User: Which surface of the target does this minibinder cover? The target is a response regulator receiver protein from Pseudomonas.

Target sequence: MDNRFPLKKLVVVIEDDAAIRMLVEDMMTDFFSRCVAFPTADEGLQYLASVQGVCDLVIADYGVPGALTGADLLKEVKQRWPGVPSILTSGYASEVIEIPPHVLYLQKPWSMEALSQAVRQVSFNPL

Starting binder sequence: DDDDEELERMIRRLFEELLSYYRRKLAEADDDSEEGRRVRRKYEEAQFFYLQFQEYFRRKRRRRRRRRQ

Predicted complex (target, then binder):
Amino acid sequence: MDNRFPLKKLVVVIEDDAAIRMLVEDMMTDFFSRCVAFPTADEGLQYLASVQGVCDLVIADYGVPGALTGADLLKEVKQRWPGVPSILTSGYASEVIEIPPHVLYLQKPWSMEALSQAVRQVSFNPL
Amino acid sequence: DDDDEELERMIRRLFEELLSYYRRKLAEADDDSEEGRRVRRKYEEAQFFYLQFQEYFRRKRRRRRRRRQ
Repeated sequence: MDNRFPLKKLVVVIEDDAAIRMLVEDMMTDFFSRCVAFPTADEGLQYLASVQGVCDLVIADYGVPGALTGADLLKEVKQRWPGVPSILTSGYASEVIEIPPHVLYLQKPWSMEALSQAVRQVSFNPL
Repeated sequence: DDDDEELERMIRRLFEELLSYYRRKLAEADDDSEEGRRVRRKYEEAQFFYLQFQEYFRRKRRRRRRRRQ
């Protein structure tokens, strides 16, 4: 049985590691027709503002370079564009973080299956 | 597919660079320090993602083969 389903339009990914970023970008082609990825949350926010928050999912790693953490970005997304679903990822050794309400948390390292399941949960089967 | 094989090679090279980077940092770190423990966790994280990358492209090839059949 073909397990493809209709694609959403756009996902924004924040991940500073080039290998993980490119892997995630390719994985996202199973779910979204377009993926835009940035190594910093600052660039991610600038992009989201430029498209006025028209986005089907934001996936942000917590610990990225720049002024904003991934959590800072997702707090801003929730405030400005509350209908945009979000996934926050963070490593095991990360400091205590405040996870915004209605943001799915995915602890690194995540399996391919775990990321795919999280994407389906927040963008394709909302609460 | 030549495009999928090229993408896989690019990502493999990036993972090999990432693993090499953390191996060097681990060799420089004091194993008993917080920095040493953090570097070790990052190295193990990179190893896990490398395995996920390998499995991802194996499954992608299998899915394409099944659709053709």

Reply: It covers a target helix bearing Ala19, Ile20, Met22, Leu23 and Asp26, and a neighbouring stretch from Lys108 to Met112. The patch is largely hydrophobic, with charged edges, and the binder lays two helices across it. All structures here are computed, and every verdict on binding is a prediction from the modelled interface, not a measurement. Each design is compared with the reference, the best design so far, and substitutions always refer to the binder.

User: Phe15, in the binder's first helix, rests against target Ala19 and Ile20. Is Phe15Lys favourable for binding?

Reply: No, it is predicted to be very unfavourable, and no reliable bound arrangement emerges. Lysine probably brings a charge into a greasy spot with nothing to compensate it. Phe15 stays.

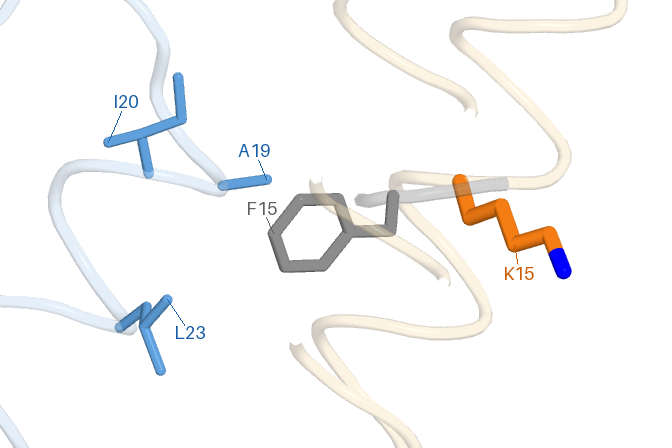
Phe15Lys near Ala19, Ile20 and Leu23, with the old side chain gray, the new one orange and target residues blue. The close-ups each come from a single predicted structure, whose polar contacts are dashed; only those that persist from model to model count as bonds in the text.

User: Leu7, earlier in that helix, lies against target Asp26. Is Leu7Trp likely to strengthen binding?

Reply: No, the prediction is weaker binding, so the reference stands. The binder's placement becomes uncertain, perhaps because the indole is too bulky for this edge.

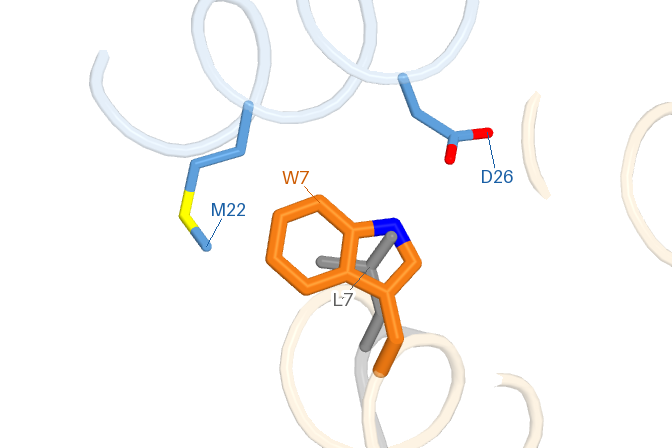
Leu7Trp beside target Met22 and Asp26.

User: In the second helix, Glu45 forms a salt bridge with target Lys108, while Gln52 touches target Ser111 and hydrogen-bonds to the Met112 backbone. Do Glu45Met and Gln52Thr together sacrifice binding strength?

Reply: No, predicted strength is about preserved, and the reference is unchanged. Met45 touches Lys108 without the charge pairing, and Thr52 only grazes target Leu23, Trp110 and Met112. Both substitutions could be harmless, or their effects could cancel.

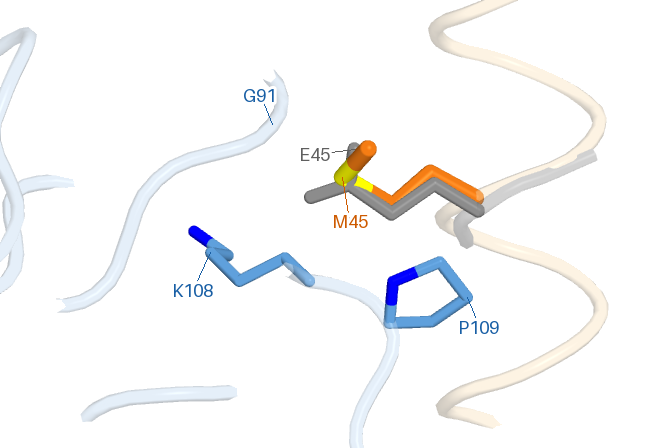
Glu45Met with target Gly91, Lys108 and Pro109.

User: Is Gln52Thr favourable alone, replacing the same contacts with Ser111 and Met112?

Reply: Yes, it is predicted to be favourable, and this design becomes the reference. Thr52 hardly reaches Met112, but binder Ile11 gains target Leu23, and binder Arg41 hydrogen-bonds to the backbone of target Gly91. A shorter side chain may let the helices settle differently. The gain comes despite Glu45 losing its salt bridge in this model, and suggests that Glu45Met offset it in the pair.

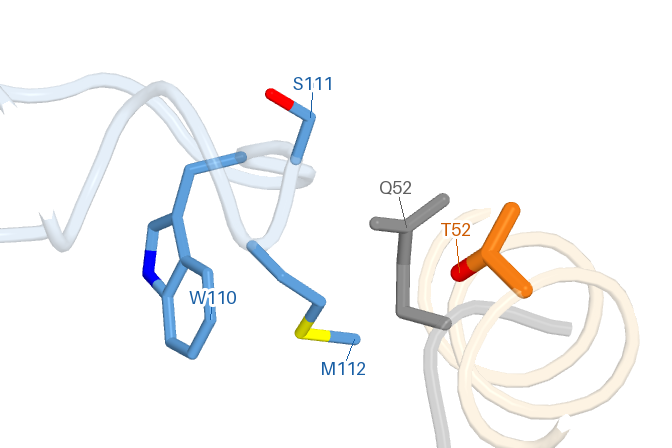
Gln52Thr against target Trp110, Ser111 and Met112.

User: Ile11 now meets target Met22 and Leu23, and Thr52 grazes Met112. Are Ile11Val and Thr52Met together likely to strengthen binding?

Reply: No, they are expected to weaken it, and neither is kept. Val11 loses Leu23, while Met52 spreads over target Leu23, Met27, Trp110, Ser111 and Met112. More contact evidently need not mean a better fit, though the cost could come from either substitution.

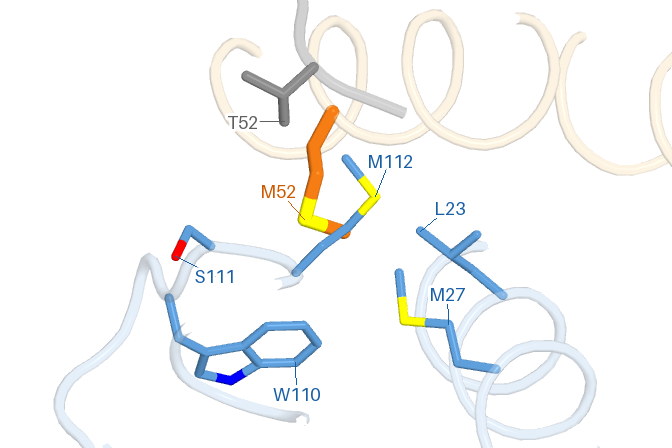
Thr52Met among target Leu23, Met27, Trp110, Ser111 and Met112.

User: Leu14 covers target Ala18 and Ala19. Does Leu14Met sacrifice strength?

Reply: No, computed strength is about the same, and Leu14 stays. Methionine covers both alanines and also reaches target Met22. A flexible hydrophobic chain of similar size seems to do the same job.

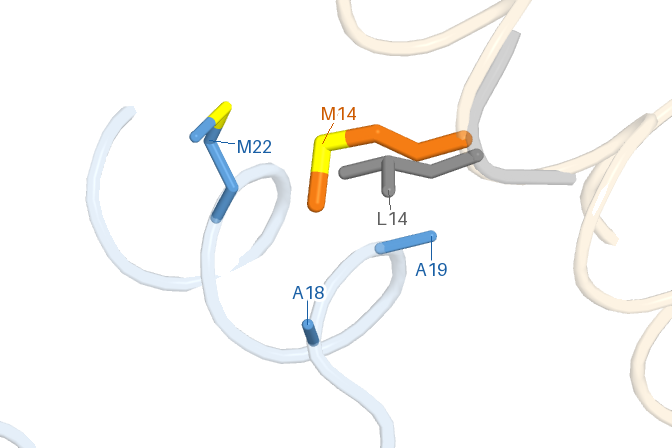
Leu14Met over target Ala18, Ala19 and Met22.

User: Phe53 makes only light contact with target Leu23 and Met112. Is Phe53Val favourable?

Reply: No, it is predicted to be unfavourable and is dropped. Valine just brushes Leu23, and binder Phe49 loses Met112. The ring may support neighbouring side chains, and valine is also a poorer helix former.

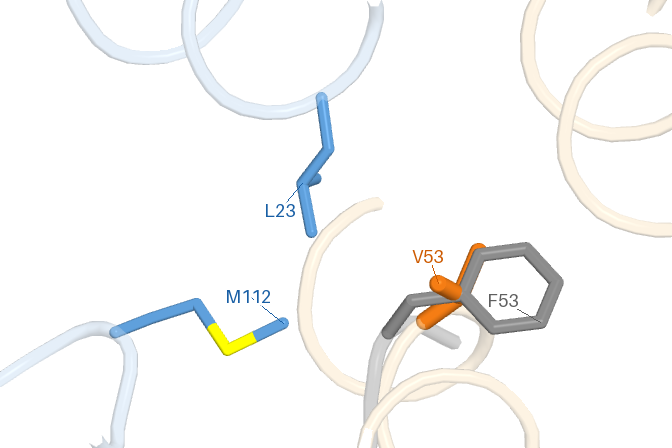
Phe53Val near target Leu23 and Met112.

User: Arg63, toward the end of the second helix, forms a salt bridge with target Asp30. Is Arg63Lys likely to strengthen binding?

Reply: No, it is modelled as neutral, so Arg63 remains. Lysine keeps the charge but scarcely reaches Asp30, suggesting that this peripheral bridge contributes little.

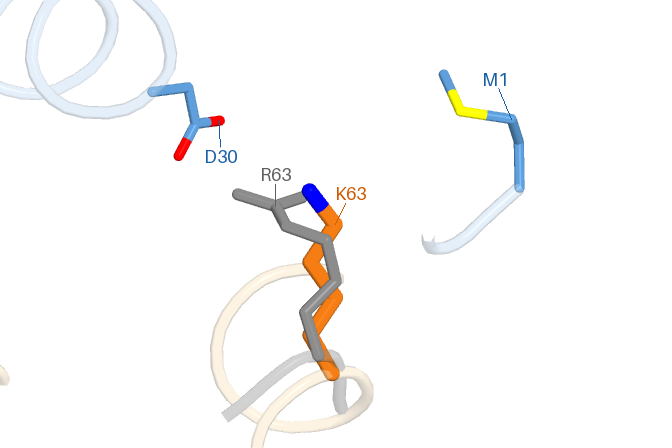
Arg63Lys with target Met1 and Asp30.

User: Phe48 lies across target Pro109, Trp110 and Ser111. Does Phe48Ala sacrifice strength?

Reply: Yes, predicted strength falls, and the reference holds. Alanine retains only Pro109. A broad ring probably covers this loop in a way that a methyl group cannot.

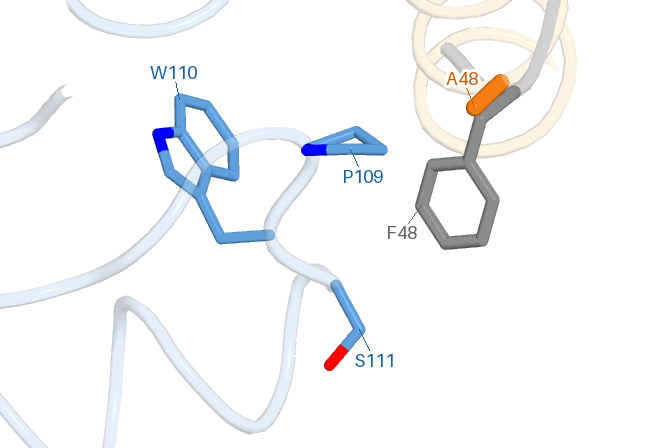
Phe48Ala against target Pro109, Trp110 and Ser111.

User: Glu45 touches target Lys108, and Phe49 sits among target Ile20, Pro109, Trp110 and Met112. Is Glu45Asp with Phe49Leu favourable?

Reply: No, the pair is predicted to be very unfavourable and is discarded. The model cannot place the binder with confidence. Both side chains shrink, which might cost reach toward Lys108 or hydrophobic filling, but this design cannot separate the two.

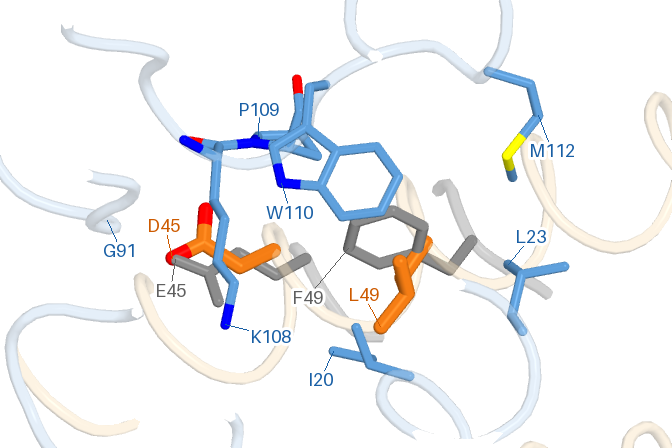
Glu45Asp and Phe49Leu laid onto the earlier design's pose, near target Ile20, Lys108, Pro109, Trp110 and Met112.

User: Leu7 contacts target Asp26, and Arg38 in the second helix skims target Tyr92. Are Leu7Ala and Arg38Glu together likely to strengthen binding?

Reply: Yes, stronger binding is predicted, and the reference now carries both alongside Thr52. Ala7 only grazes Met22 and Asp26, while Glu38 hydrogen-bonds to Tyr92. Binder Phe15 gains target Leu23, binder Phe57 gains Asp26, and the Glu45 salt bridge returns. Less bulk beside Asp26 and an acceptor for the tyrosine hydroxyl are both plausible benefits, but neither can take the credit alone.

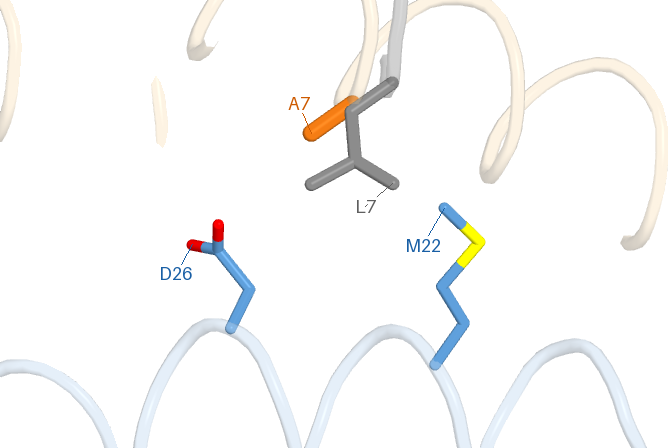
Leu7Ala beside target Met22 and Asp26.

User: With Glu45 again paired to target Lys108, does Glu45Met by itself sacrifice strength?

Reply: Yes, the predicted loss is large, so Glu45 stays. Methionine still touches Lys108 but forms no salt bridge, and binder Glu38 loses its bond to Tyr92. An acid probably suits this spot because both target Lys108 and binder Lys42 are nearby.

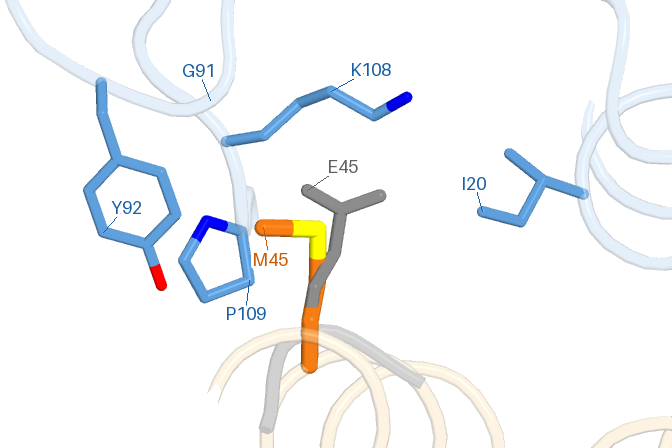
Glu45Met near target Ile20, Tyr92, Lys108 and Pro109.

User: Glu38 hydrogen-bonds to target Tyr92, and Phe53 rests on target Leu23. Is Glu38Gly with Phe53Trp favourable?

Reply: No, it is computed to be very unfavourable, and neither is adopted. No dependable complex emerges. Glycine removes the acceptor and may loosen the helix, while tryptophan may crowd Leu23. Either or both could be responsible.

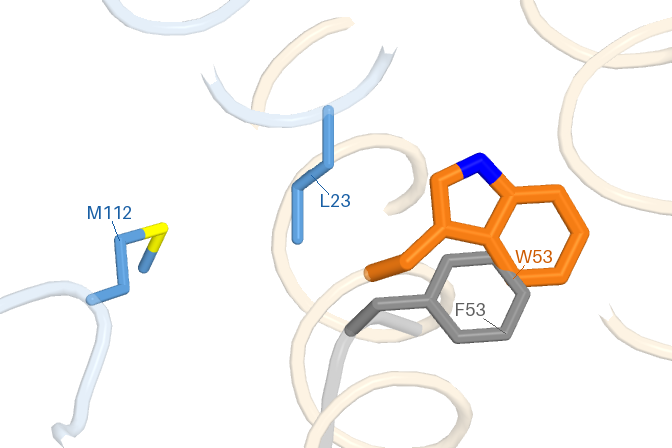
Phe53Trp near target Leu23 and Met112.

User: Leu14 currently contacts target Ala18, Ala19 and Met22. Is Leu14Trp likely to strengthen binding?

Reply: No, predicted binding is much weaker, with no settled placement, and Leu14 is retained. Since methionine is tolerated, the likely trouble is a large, rigid ring where the binder passes close to the target helix.

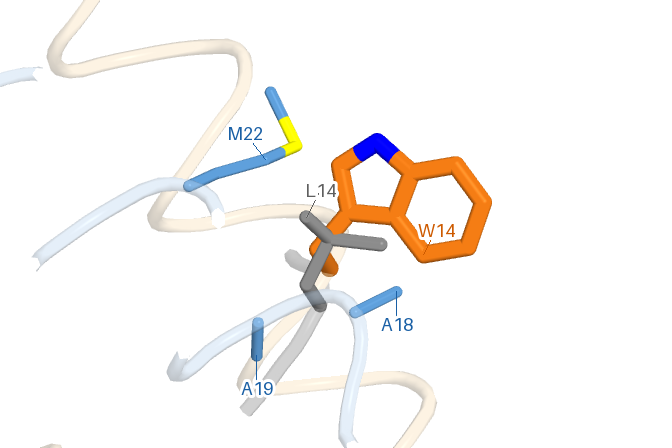
Leu14Trp over target Ala18, Ala19 and Met22.

User: Phe49 touches target Ile20, Pro109, Trp110 and Met112. Does Phe49Leu alone sacrifice strength?

Reply: Yes, modelled strength drops sharply, so Phe49 stays. Leucine keeps Ile20 and Trp110 but loses the other two. The ring appears to span the target's helix and loop more fully. This could explain the earlier result with Glu45Asp, although the effect of that aspartate remains unknown.

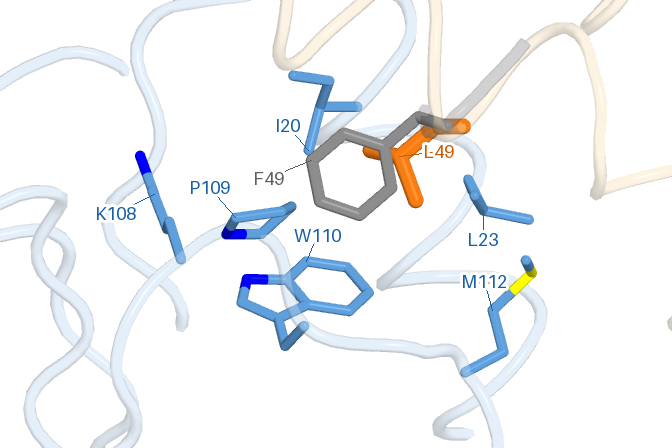
Phe49Leu among target Ile20, Pro109, Trp110 and Met112.

User: Thr52 makes only glancing contact with target Met112. Is Thr52Tyr favourable?

Reply: No, it is predicted to be very unfavourable, and Thr52 is kept. The binder has no convincing docked position. Space is probably limited here, which fits threonine outperforming glutamine and is consistent with the setback in the design containing Met52.

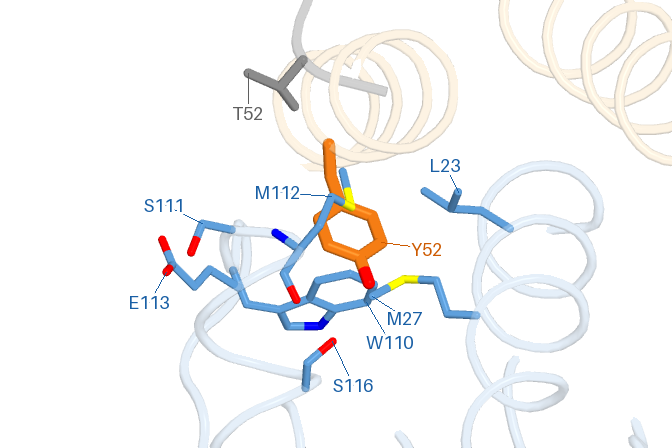
Thr52Tyr laid onto the earlier design's pose, near target Leu23, Met27, Trp110, Ser111 and Met112.

User: Returning to Glu38 and its hydrogen bond with target Tyr92, is Glu38Lys likely to strengthen binding?

Reply: No, it is expected to weaken binding and is not carried forward. Lysine makes no lasting target contact. It cannot accept the hydrogen bond, and it adds positive charge near binder Arg41 and Lys42, either of which might matter.

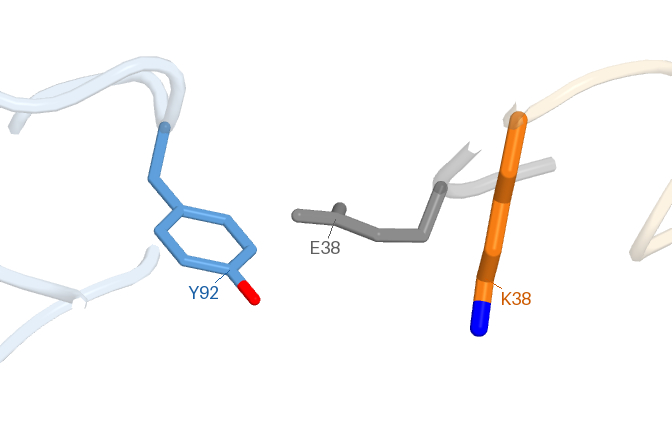
Glu38Lys beside target Tyr92.

User: Does Glu38Asp, at that same contact with Tyr92, sacrifice strength?

Reply: No, predicted strength is roughly preserved, and the reference keeps Glu38. Aspartate hardly reaches Tyr92, and the Glu45 salt bridge disappears from the model. Set beside lysine, this suggests that negative charge at position 38 matters more than the particular hydrogen bond. The same may be true of Glu45 and its bridge.

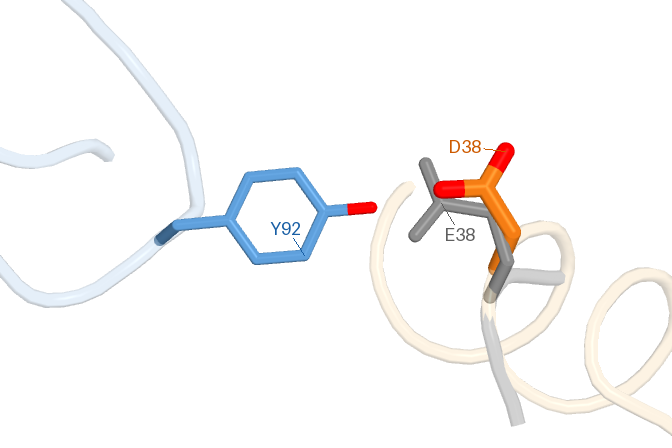
Glu38Asp beside target Tyr92.

User: Tyr56, in the second helix, contacts target Leu23, Met27 and Met112, and hydrogen-bonds to both the side chain and backbone of Asp26. Is Tyr56His favourable?

Reply: Yes, it is predicted to be favourable and becomes the reference. Histidine keeps Leu23, Met27 and the side-chain bond to Asp26, giving up Met112 and the backbone bond. Binder Thr52 now packs against Leu23 and hydrogen-bonds to the backbone of target Trp110. The smaller polar ring may let this helix seat more closely.

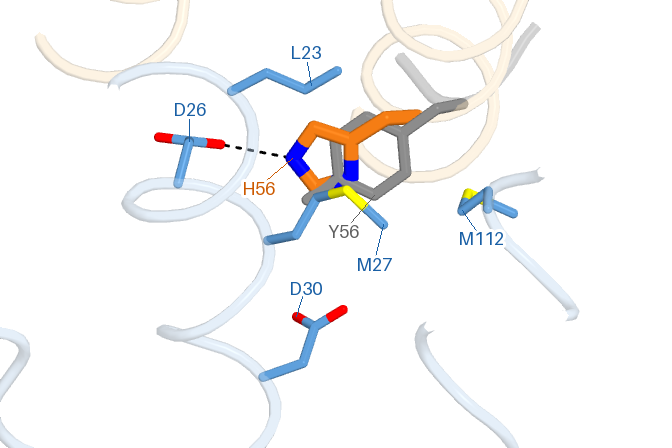
Tyr56His among target Leu23, Asp26, Met27, Asp30 and Met112.

User: Which design is best overall, and what does this target want from a binder?

Reply: The best combines Leu7Ala, Arg38Glu, Gln52Thr and Tyr56His. Its predicted binding is far better than that of the starting design, and its interface is modelled with confidence.

Final binder sequence: DDDDEEAERMIRRLFEELLSYYRRKLAEADDDSEEGREVRRKYEEAQFFYLTFQEHFRRKRRRRRRRRQ

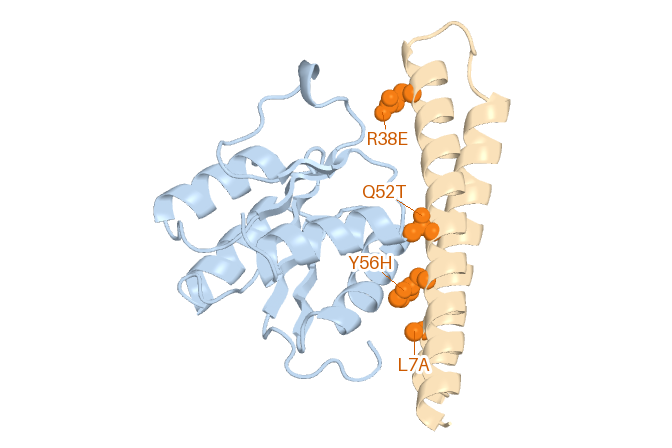
The final complex, with the target pale blue, the binder pale orange and side chains that differ from the start as orange spheres.

The predictions favour a hydrophobic centre with closely matched side-chain sizes. Binder Phe15 covers target Ala19, Ile20 and Leu23, Phe48 and Phe49 cover the loop around target Pro109 and Trp110, and Phe53 rests on Leu23. Position 14 suits leucine or methionine. Compact threonine at 52 and histidine at 56 fit between the target's helix and loop, with His56 bonding to Asp26.

At the edge, they favour acids at binder positions 38 and 45, facing target Tyr92 and Lys108, while 63 accepts arginine or lysine. Alanine suits position 7, though the evidence comes only in combination with Glu38. They argue against lysine at 15 or 38, methionine at 45, smaller replacements for Phe48, Phe49 or Phe53, and bulky aromatic rings at 7, 14 or 52.